The target is hypoxanthine phosphoribosyltransferase from Bacteroidota.

Target sequence: MILEDKHFIKYISNEQIQSAILKLGTEISDMYAAKNPLCIVVLQGAFMFAADLVKHFQYPVEIVFIKIKSYTGTQSGEIIHNENLPDVTNRNVIIIEDIIDTGNTLQYLMKNIKQQSPASVFTIALLQKQIEKPISADRVCFKIADTFVVGYGLDYNEIGRNLKDIWQLAE

Starting minibinder sequence: GAAANAADDEADDELLIRAKQLVISFYQYNPDDEEARKQYIKVLRSLIKIFEDSEDPEVKFFVEYLRRKLEELQ

The two are predicted to dock like this:
Amino acid sequence: MILEDKHFIKYISNEQIQSAILKLGTEISDMYAAKNPLCIVVLQGAFMFAADLVKHFQYPVEIVFIKIKSYTGTQSGEIIHNENLPDVTNRNVIIIEDIIDTGNTLQYLMKNIKQQSPASVFTIALLQKQIEKPISADRVCFKIADTFVVGYGLDYNEIGRNLKDIWQLAE
Amino acid sequence: GAAANAADDEADDELLIRAKQLVISFYQYNPDDEEARKQYIKVLRSLIKIFEDSEDPEVKFFVEYLRRKLEELQ
């Protein structure tokens, strides 16, 4: 498949994605039964993953979407996103991401959430890239090569998010 | 479509987030109920109309996702 001038090949099928989400969602639903978890979904690419995952909870859960701005700033390159974070005091928090590359975004989010004294913090990612010294989620659906991917919420230059499968850059 | 400026972008972002929350809430309440299914179809069509003229790639992605879900329910 060609997106702009790049060639992509199918990497993870939607059937594989849905199978992994069923297993994960069932596990997480059992773990958090009667604990009233708060799901924090990190935009932009995690929407499809979150939507499919929450179908497997056996009870209603509170779901909040957040956006995390880049680390570029005028003072030290740090940007605090407290205005976008819900109140997590004494909550059992589940963070949902689409893909973890370096894990810097996840680490930053966890630091800010932990400052609000949650009851617990659990992290989920659809994809984890195998890179040197990664920061990992507590659960990962697929550990993948350090390759560029598109589809199932992940984009290449704002295109390809709506693809049902995950595709990798072939070169 | 809506003009892209700083104030409009922030307001559009909040509306889009609330629309995503609304869509996900239907997955947690009675997905097999025929009356709930009809209500969900109405909501999907309404959200598509609200957002279909946007030039924002994030909004275009959401509209296409909604159209696909509407197709699955028919």

Nothing here is assayed; all structures and effects on binding are model predictions.

The first variant carries Y27→L, which, in short, is predicted to bind better. On binder helix 1, leucine lies against target A51 and K55 just as tyrosine does, suggesting that a smaller nonpolar side chain suffices. L27 enters the parent sequence.

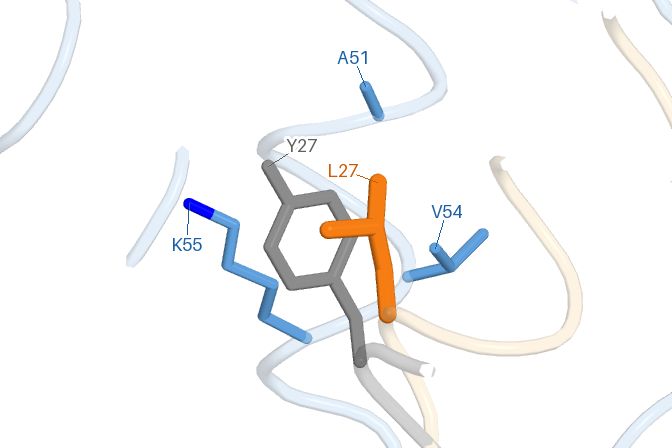
Y27→L beside target A51, V54 and K55, with the old side chain gray, the new one orange and target residues blue. These views use one predicted model apiece and draw its polar contacts as dashes; only those that persist from model to model count as bonds in the text.

Applied to the parent sequence, F61→Q strongly disfavors modelled binding. The phenylalanine, on helix 3, rests against target M48, R161 and N162, whereas the variant cannot be placed reliably. A polar amide probably substitutes poorly for the broad ring, and F61 stays.

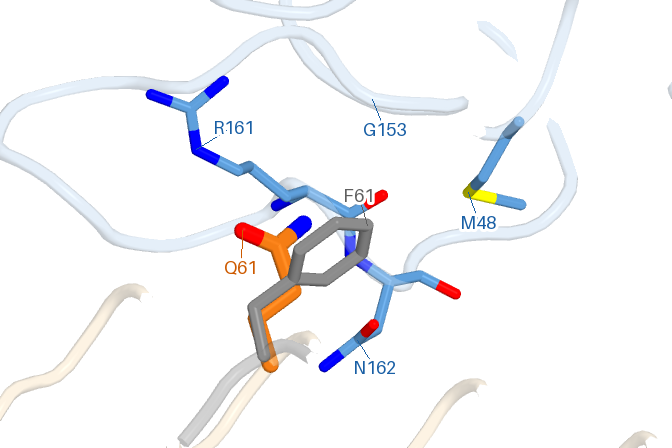
F61→Q overlaid on the parent pose, near target M48, R161 and N162.

By prediction, F61→K appears to compromise binding severely. No dependable binding mode emerges, and the mutation is dropped. Lysine offers a hydrocarbon stem, but it is flexible and ends in a charge, so it presumably cannot cover target M48 as the ring does.

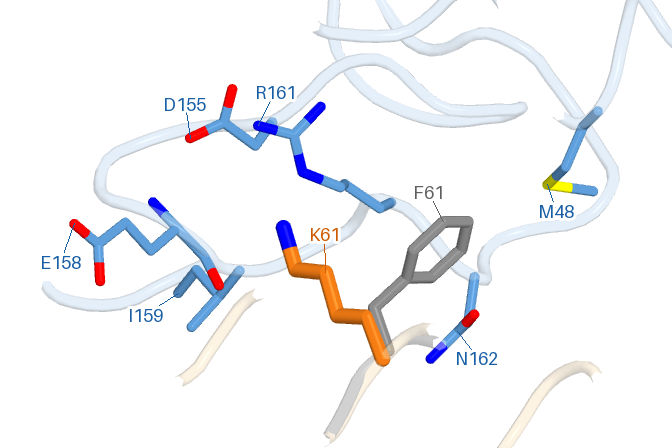
F61→K overlaid on the parent pose, near target M48, E158, R161 and N162.

In the model, L16→M/E58→D/Y65→W renders the binder far less adherent. In the parent, L16 on helix 1 has no stable contact, while on helix 3 E58 forms a salt bridge with target K67 and Y65 leans on target F47. The variant has no trustworthy placement and is discarded. The bulkier tryptophan may fit poorly, but its effect is not isolated.

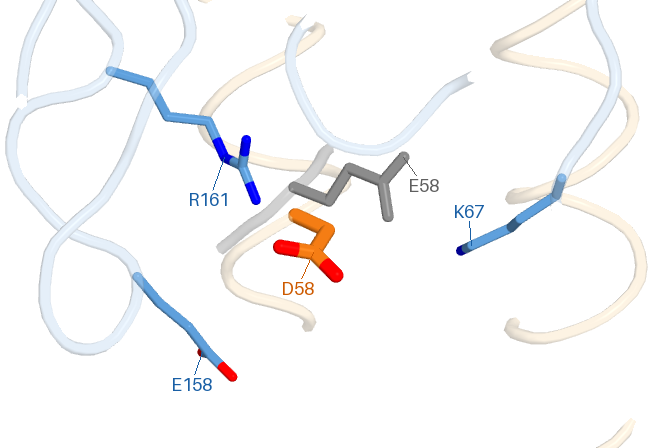
E58→D overlaid on the parent pose, near target K67, E158 and R161.

After D12→V/K20→M/P31→L, predicted affinity is higher. Binder positions 12, on helix 1, and 31, in a loop, make no lasting contact before or after. M20 on helix 1 inherits lysine's contacts with target L43, F47 and F65, and binder F61 now also reaches target F47. An uncharged chain plausibly suits this hydrophobic patch better, although the three mutations share the credit and all are carried forward.

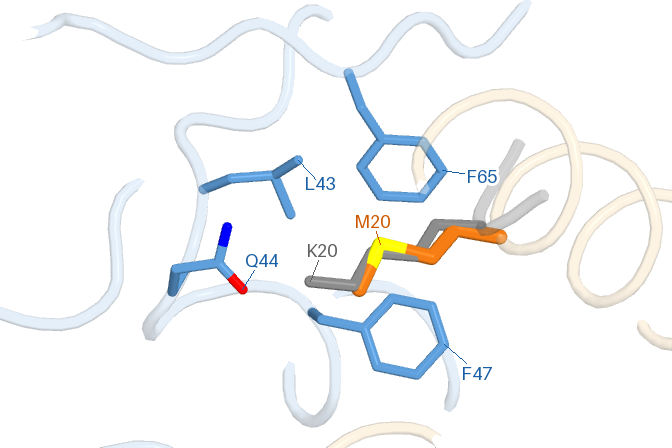
K20→M beside target L43, F47 and F65.

D13→Q/Q21→L/Q28→M counts as a heavy loss for predicted binding. Along helix 1 of the parent, D13 pairs with target K67, Q21 touches target F65, and Q28 meets target V54 while hydrogen-bonding to the backbone of target V61. The variant finds no convincing pose and is rejected. Methionine cannot reproduce that hydrogen bond, though removing the charge of D13 may also matter.

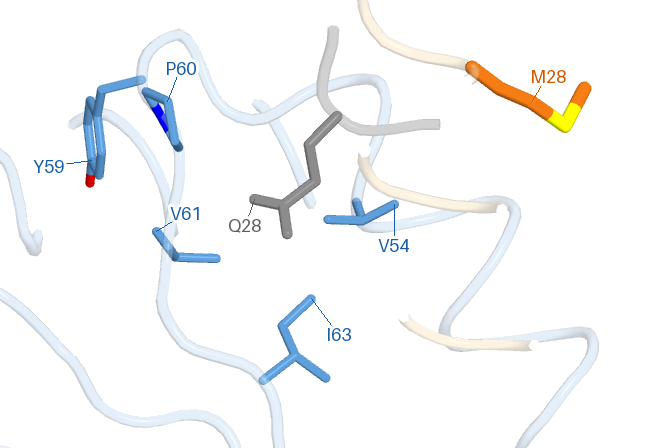
Q28→M overlaid on the parent pose, near target V54, P60 and V61.

For I17→L/L27→M/R68→Q, the prediction is essentially no change. Where I17 sits against target L43, leucine only grazes L43 and F65, while M27 preserves the contacts with target A51 and K55. On helix 3, Q68 merely brushes target N162, giving up arginine's hydrogen bond to its backbone and the contact with target K164. Binder E64 also loses its bond to N162. These polar links seem dispensable in this combination, but the parent sequence stands.

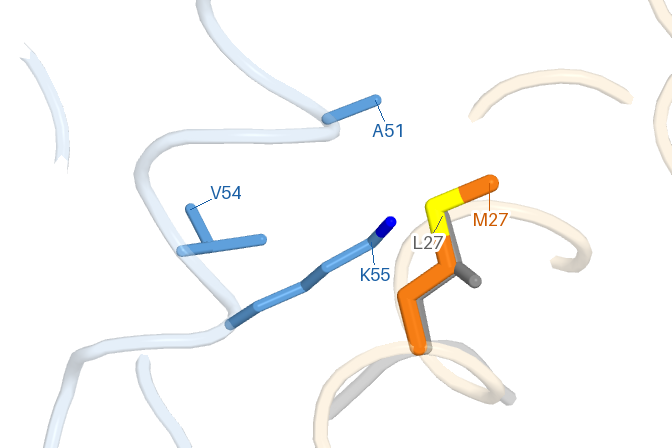
L27→M beside target A51, V54 and K55.

Introduced into the parent sequence, Q28→Y greatly disfavors computed binding. Glutamine touches target V54 and bonds to the backbone of target V61, whereas the tyrosine variant has no reliable pose. This single mutation suggests that the site needs a slender amide whose geometry a phenol ring cannot match. Q28 is retained.

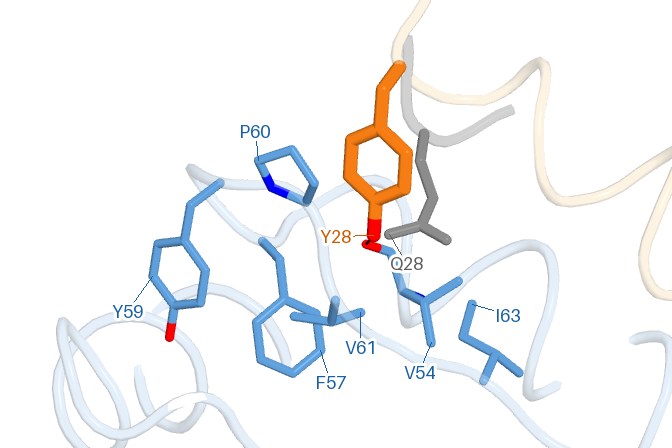
Q28→Y beside target V54, P60 and V61.

According to the model, D13→E/Q21→T/E58→D appears to boost binding. E13 trades aspartate's salt bridge with target K67 for glancing contact with target K67 and K69. T21 still touches target F65, and D58 keeps both the hydrogen bond to target Q44 and the salt bridge to target K67. Binder I24 gains contact with target A50. These shifts do not clearly explain the gain, but E58→D is evidently acceptable in this company. All three mutations join the parent sequence.

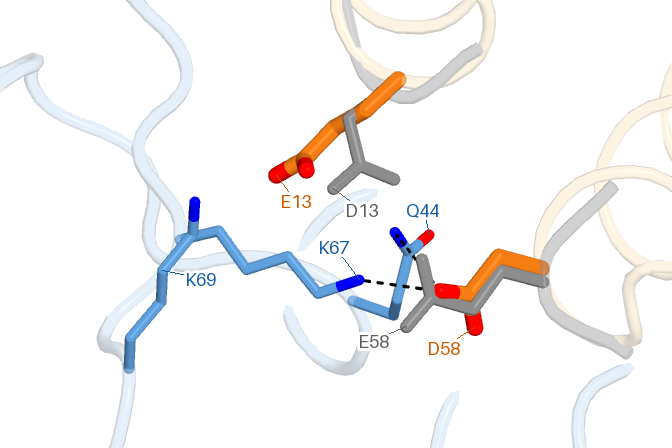
E58→D and D13→E beside target Q44, K67 and K69.

I17→V/L27→F/F62→L leaves the binder with a much weaker predicted hold. In the parent, I17 covers target L43, L27 covers target A51 and K55, and F62 on helix 3 covers target F47. The variant's placement is unresolved, and it is set aside. Since position 27 has already accommodated an aromatic ring, shrinking the other two side chains is a plausible cause, though unproven.

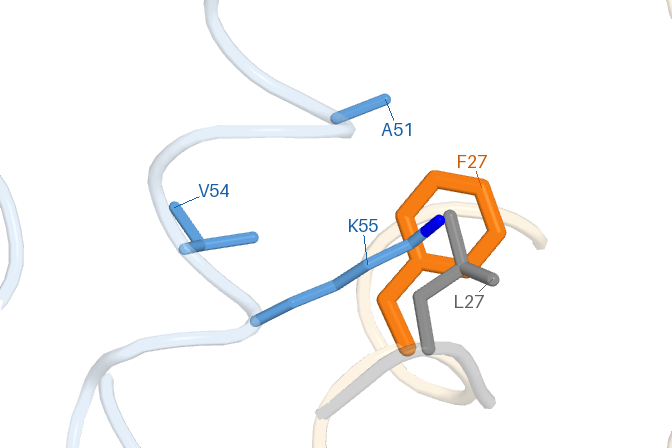
L27→F beside target A51, V54 and K55.

After Y29→H/D58→A/E64→A, computed affinity is about the same. Loop position 29 has no persistent contact in either form. A58 loses the bonds to target Q44 and K67, and A64 touches target N162 without bonding to it. Binder T21 and I24 also lose contact with target F65 and A50, respectively. The two acids therefore seem to add little net benefit, perhaps because water competes for their partners. The parent is kept.

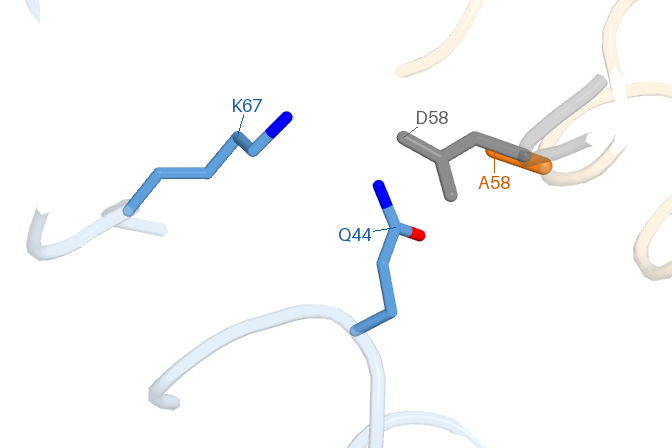
D58→A beside target Q44 and K67.

Q28→L/P57→E/E64→D amounts to a major setback for predicted binding. In the parent, Q28 bonds to the backbone of target V61, P57 on helix 3 abuts target E158, and E64 bonds to target N162. The variant yields no credible complex and is dropped. Leucine lacks the amide, consistent with the other losses at position 28, and a glutamate near target E158 could add repulsion.

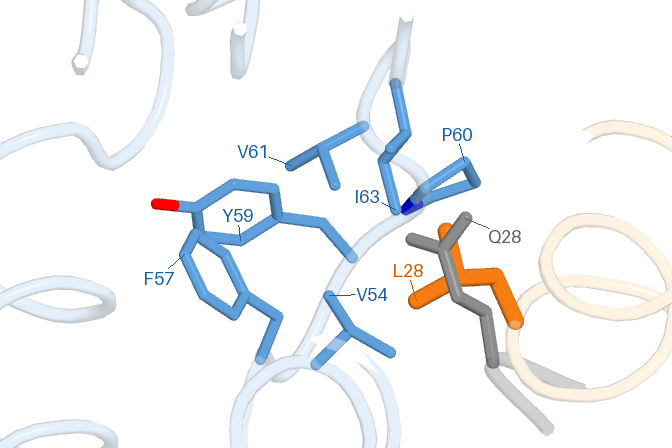
Q28→L beside target V54, P60 and V61.

In brief, I24→L is expected to leave binding about unchanged. On helix 1, isoleucine nestles among target A50, A51, V54, I63 and F65, and leucine exchanges V54 for F47. Binder I17 also picks up target F65. This hydrophobic surface apparently accepts either isomer, and I24 remains.

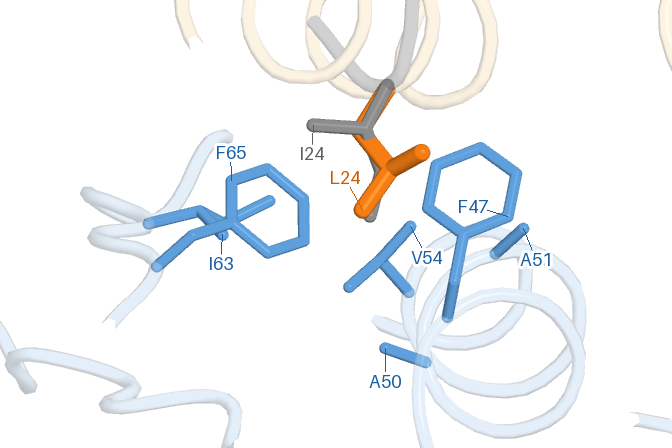
I24→L among target F47, A50, A51, V54, I63 and F65.

Applied to the parent sequence, K69→R is neutral for modelled binding. Binder K69 on helix 3 lies near the similarly charged target K55, whereas arginine makes no consistent contact. Any relief of repulsion may be offset as binder T21 loses target F65 and binder I24 loses target V54. The mutation is not adopted.

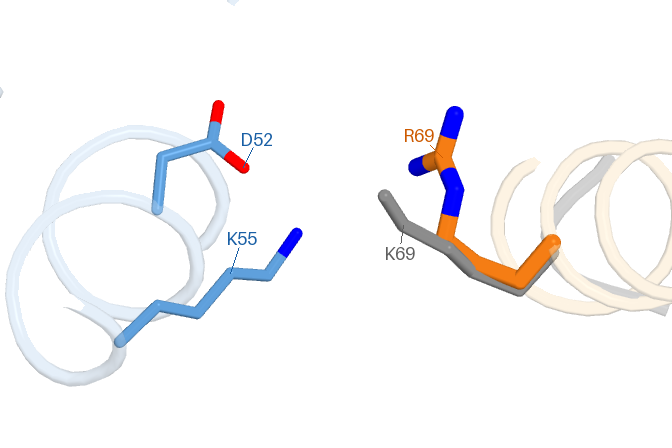
Binder K69→R beside target D52 and K55.

By prediction, M20→H/L27→M/Q28→L appears to impair binding badly. In the parent, M20 covers target L43, F47 and F65, while the rejected variant cannot be positioned with confidence. M27 is tolerated in an earlier combination, so suspicion falls on the more polar histidine and, again, on losing the Q28 bond to target V61.

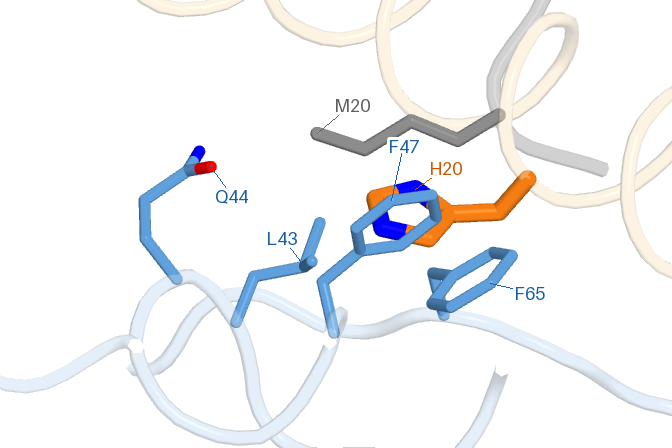
M20→H overlaid on the parent pose, near target L43, F47 and F65.

In the model, E13→R/L16→I/F61→V makes the binder much less adherent. In the parent, E13 only skims target K67 and K69, and L16 skims target Q44, but F61 engages target F47, M48, R161 and N162. The variant lacks a dependable pose and is discarded. Valine is probably too small to replace the ring, although an arginine facing two lysines may contribute.

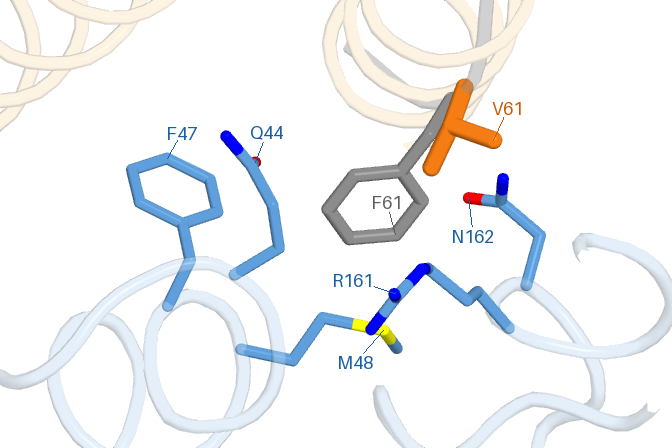
F61→V overlaid on the parent pose, near target F47, M48, R161 and N162.

After N30→P, predicted affinity is higher. Neither residue at this loop position contacts the target steadily, but binder E13 gains a salt bridge with target K69. Proline may stiffen the loop following helix 1, an indirect effect that the contacts cannot establish. The mutation is kept.

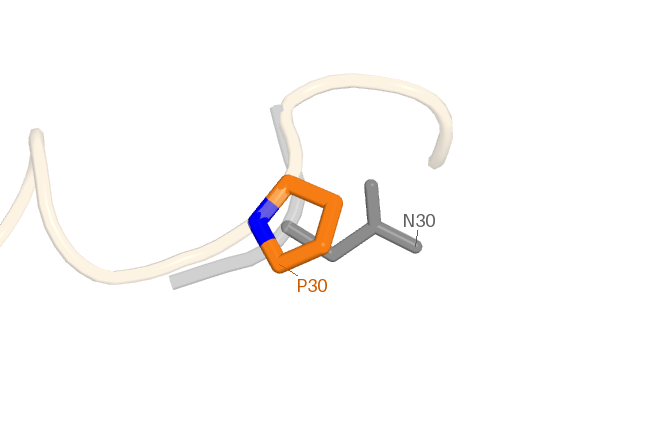
N30→P, with no target residue close enough to be drawn.

The best design overall combines D12→V/D13→E/K20→M/Q21→T/Y27→L/N30→P/P31→L/E58→D. It has a confidently modelled interface and is predicted to bind far better than the starting sequence.

Final sequence: GAAANAADDEAVEELLIRAMTLVISFLQYPLDDEEARKQYIKVLRSLIKIFEDSEDPDVKFFVEYLRRKLEELQ

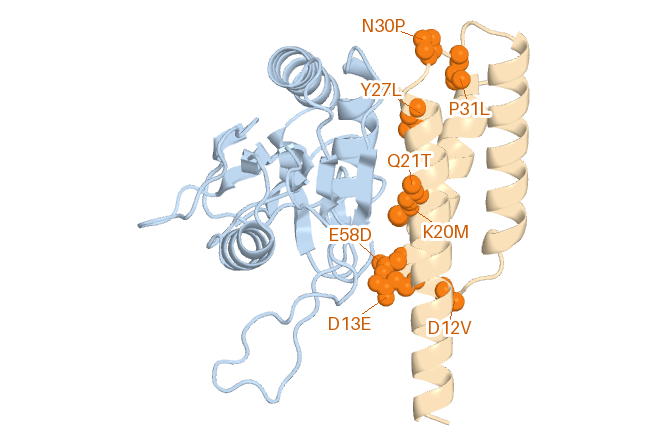
The final complex, with the target pale blue, the binder pale orange and side chains that differ from the start as orange spheres.

The predictions favor a binder that covers the target's hydrophobic surface around L43, F47, A51 and F65 with nonpolar side chains from helix 1: I17, M20, isoleucine or leucine at 24, and leucine rather than tyrosine at 27. Helix 3 extends this cover through F61, F62 and Y65. The clearest preferences are for the ring of F61 and for the amide of Q28, which bonds to the backbone of target V61; every variant replacing either fares far worse. Acids at binder positions 13 and 58 complement target lysines, although the polar bonds from 58, 64 and 68 appear expendable, and proline is favored at loop position 30. The changes to avoid are polar or charged residues at 61, aromatic or nonpolar replacements at 28 and, on weaker evidence from combined mutations, more polar or smaller side chains over the hydrophobic patch.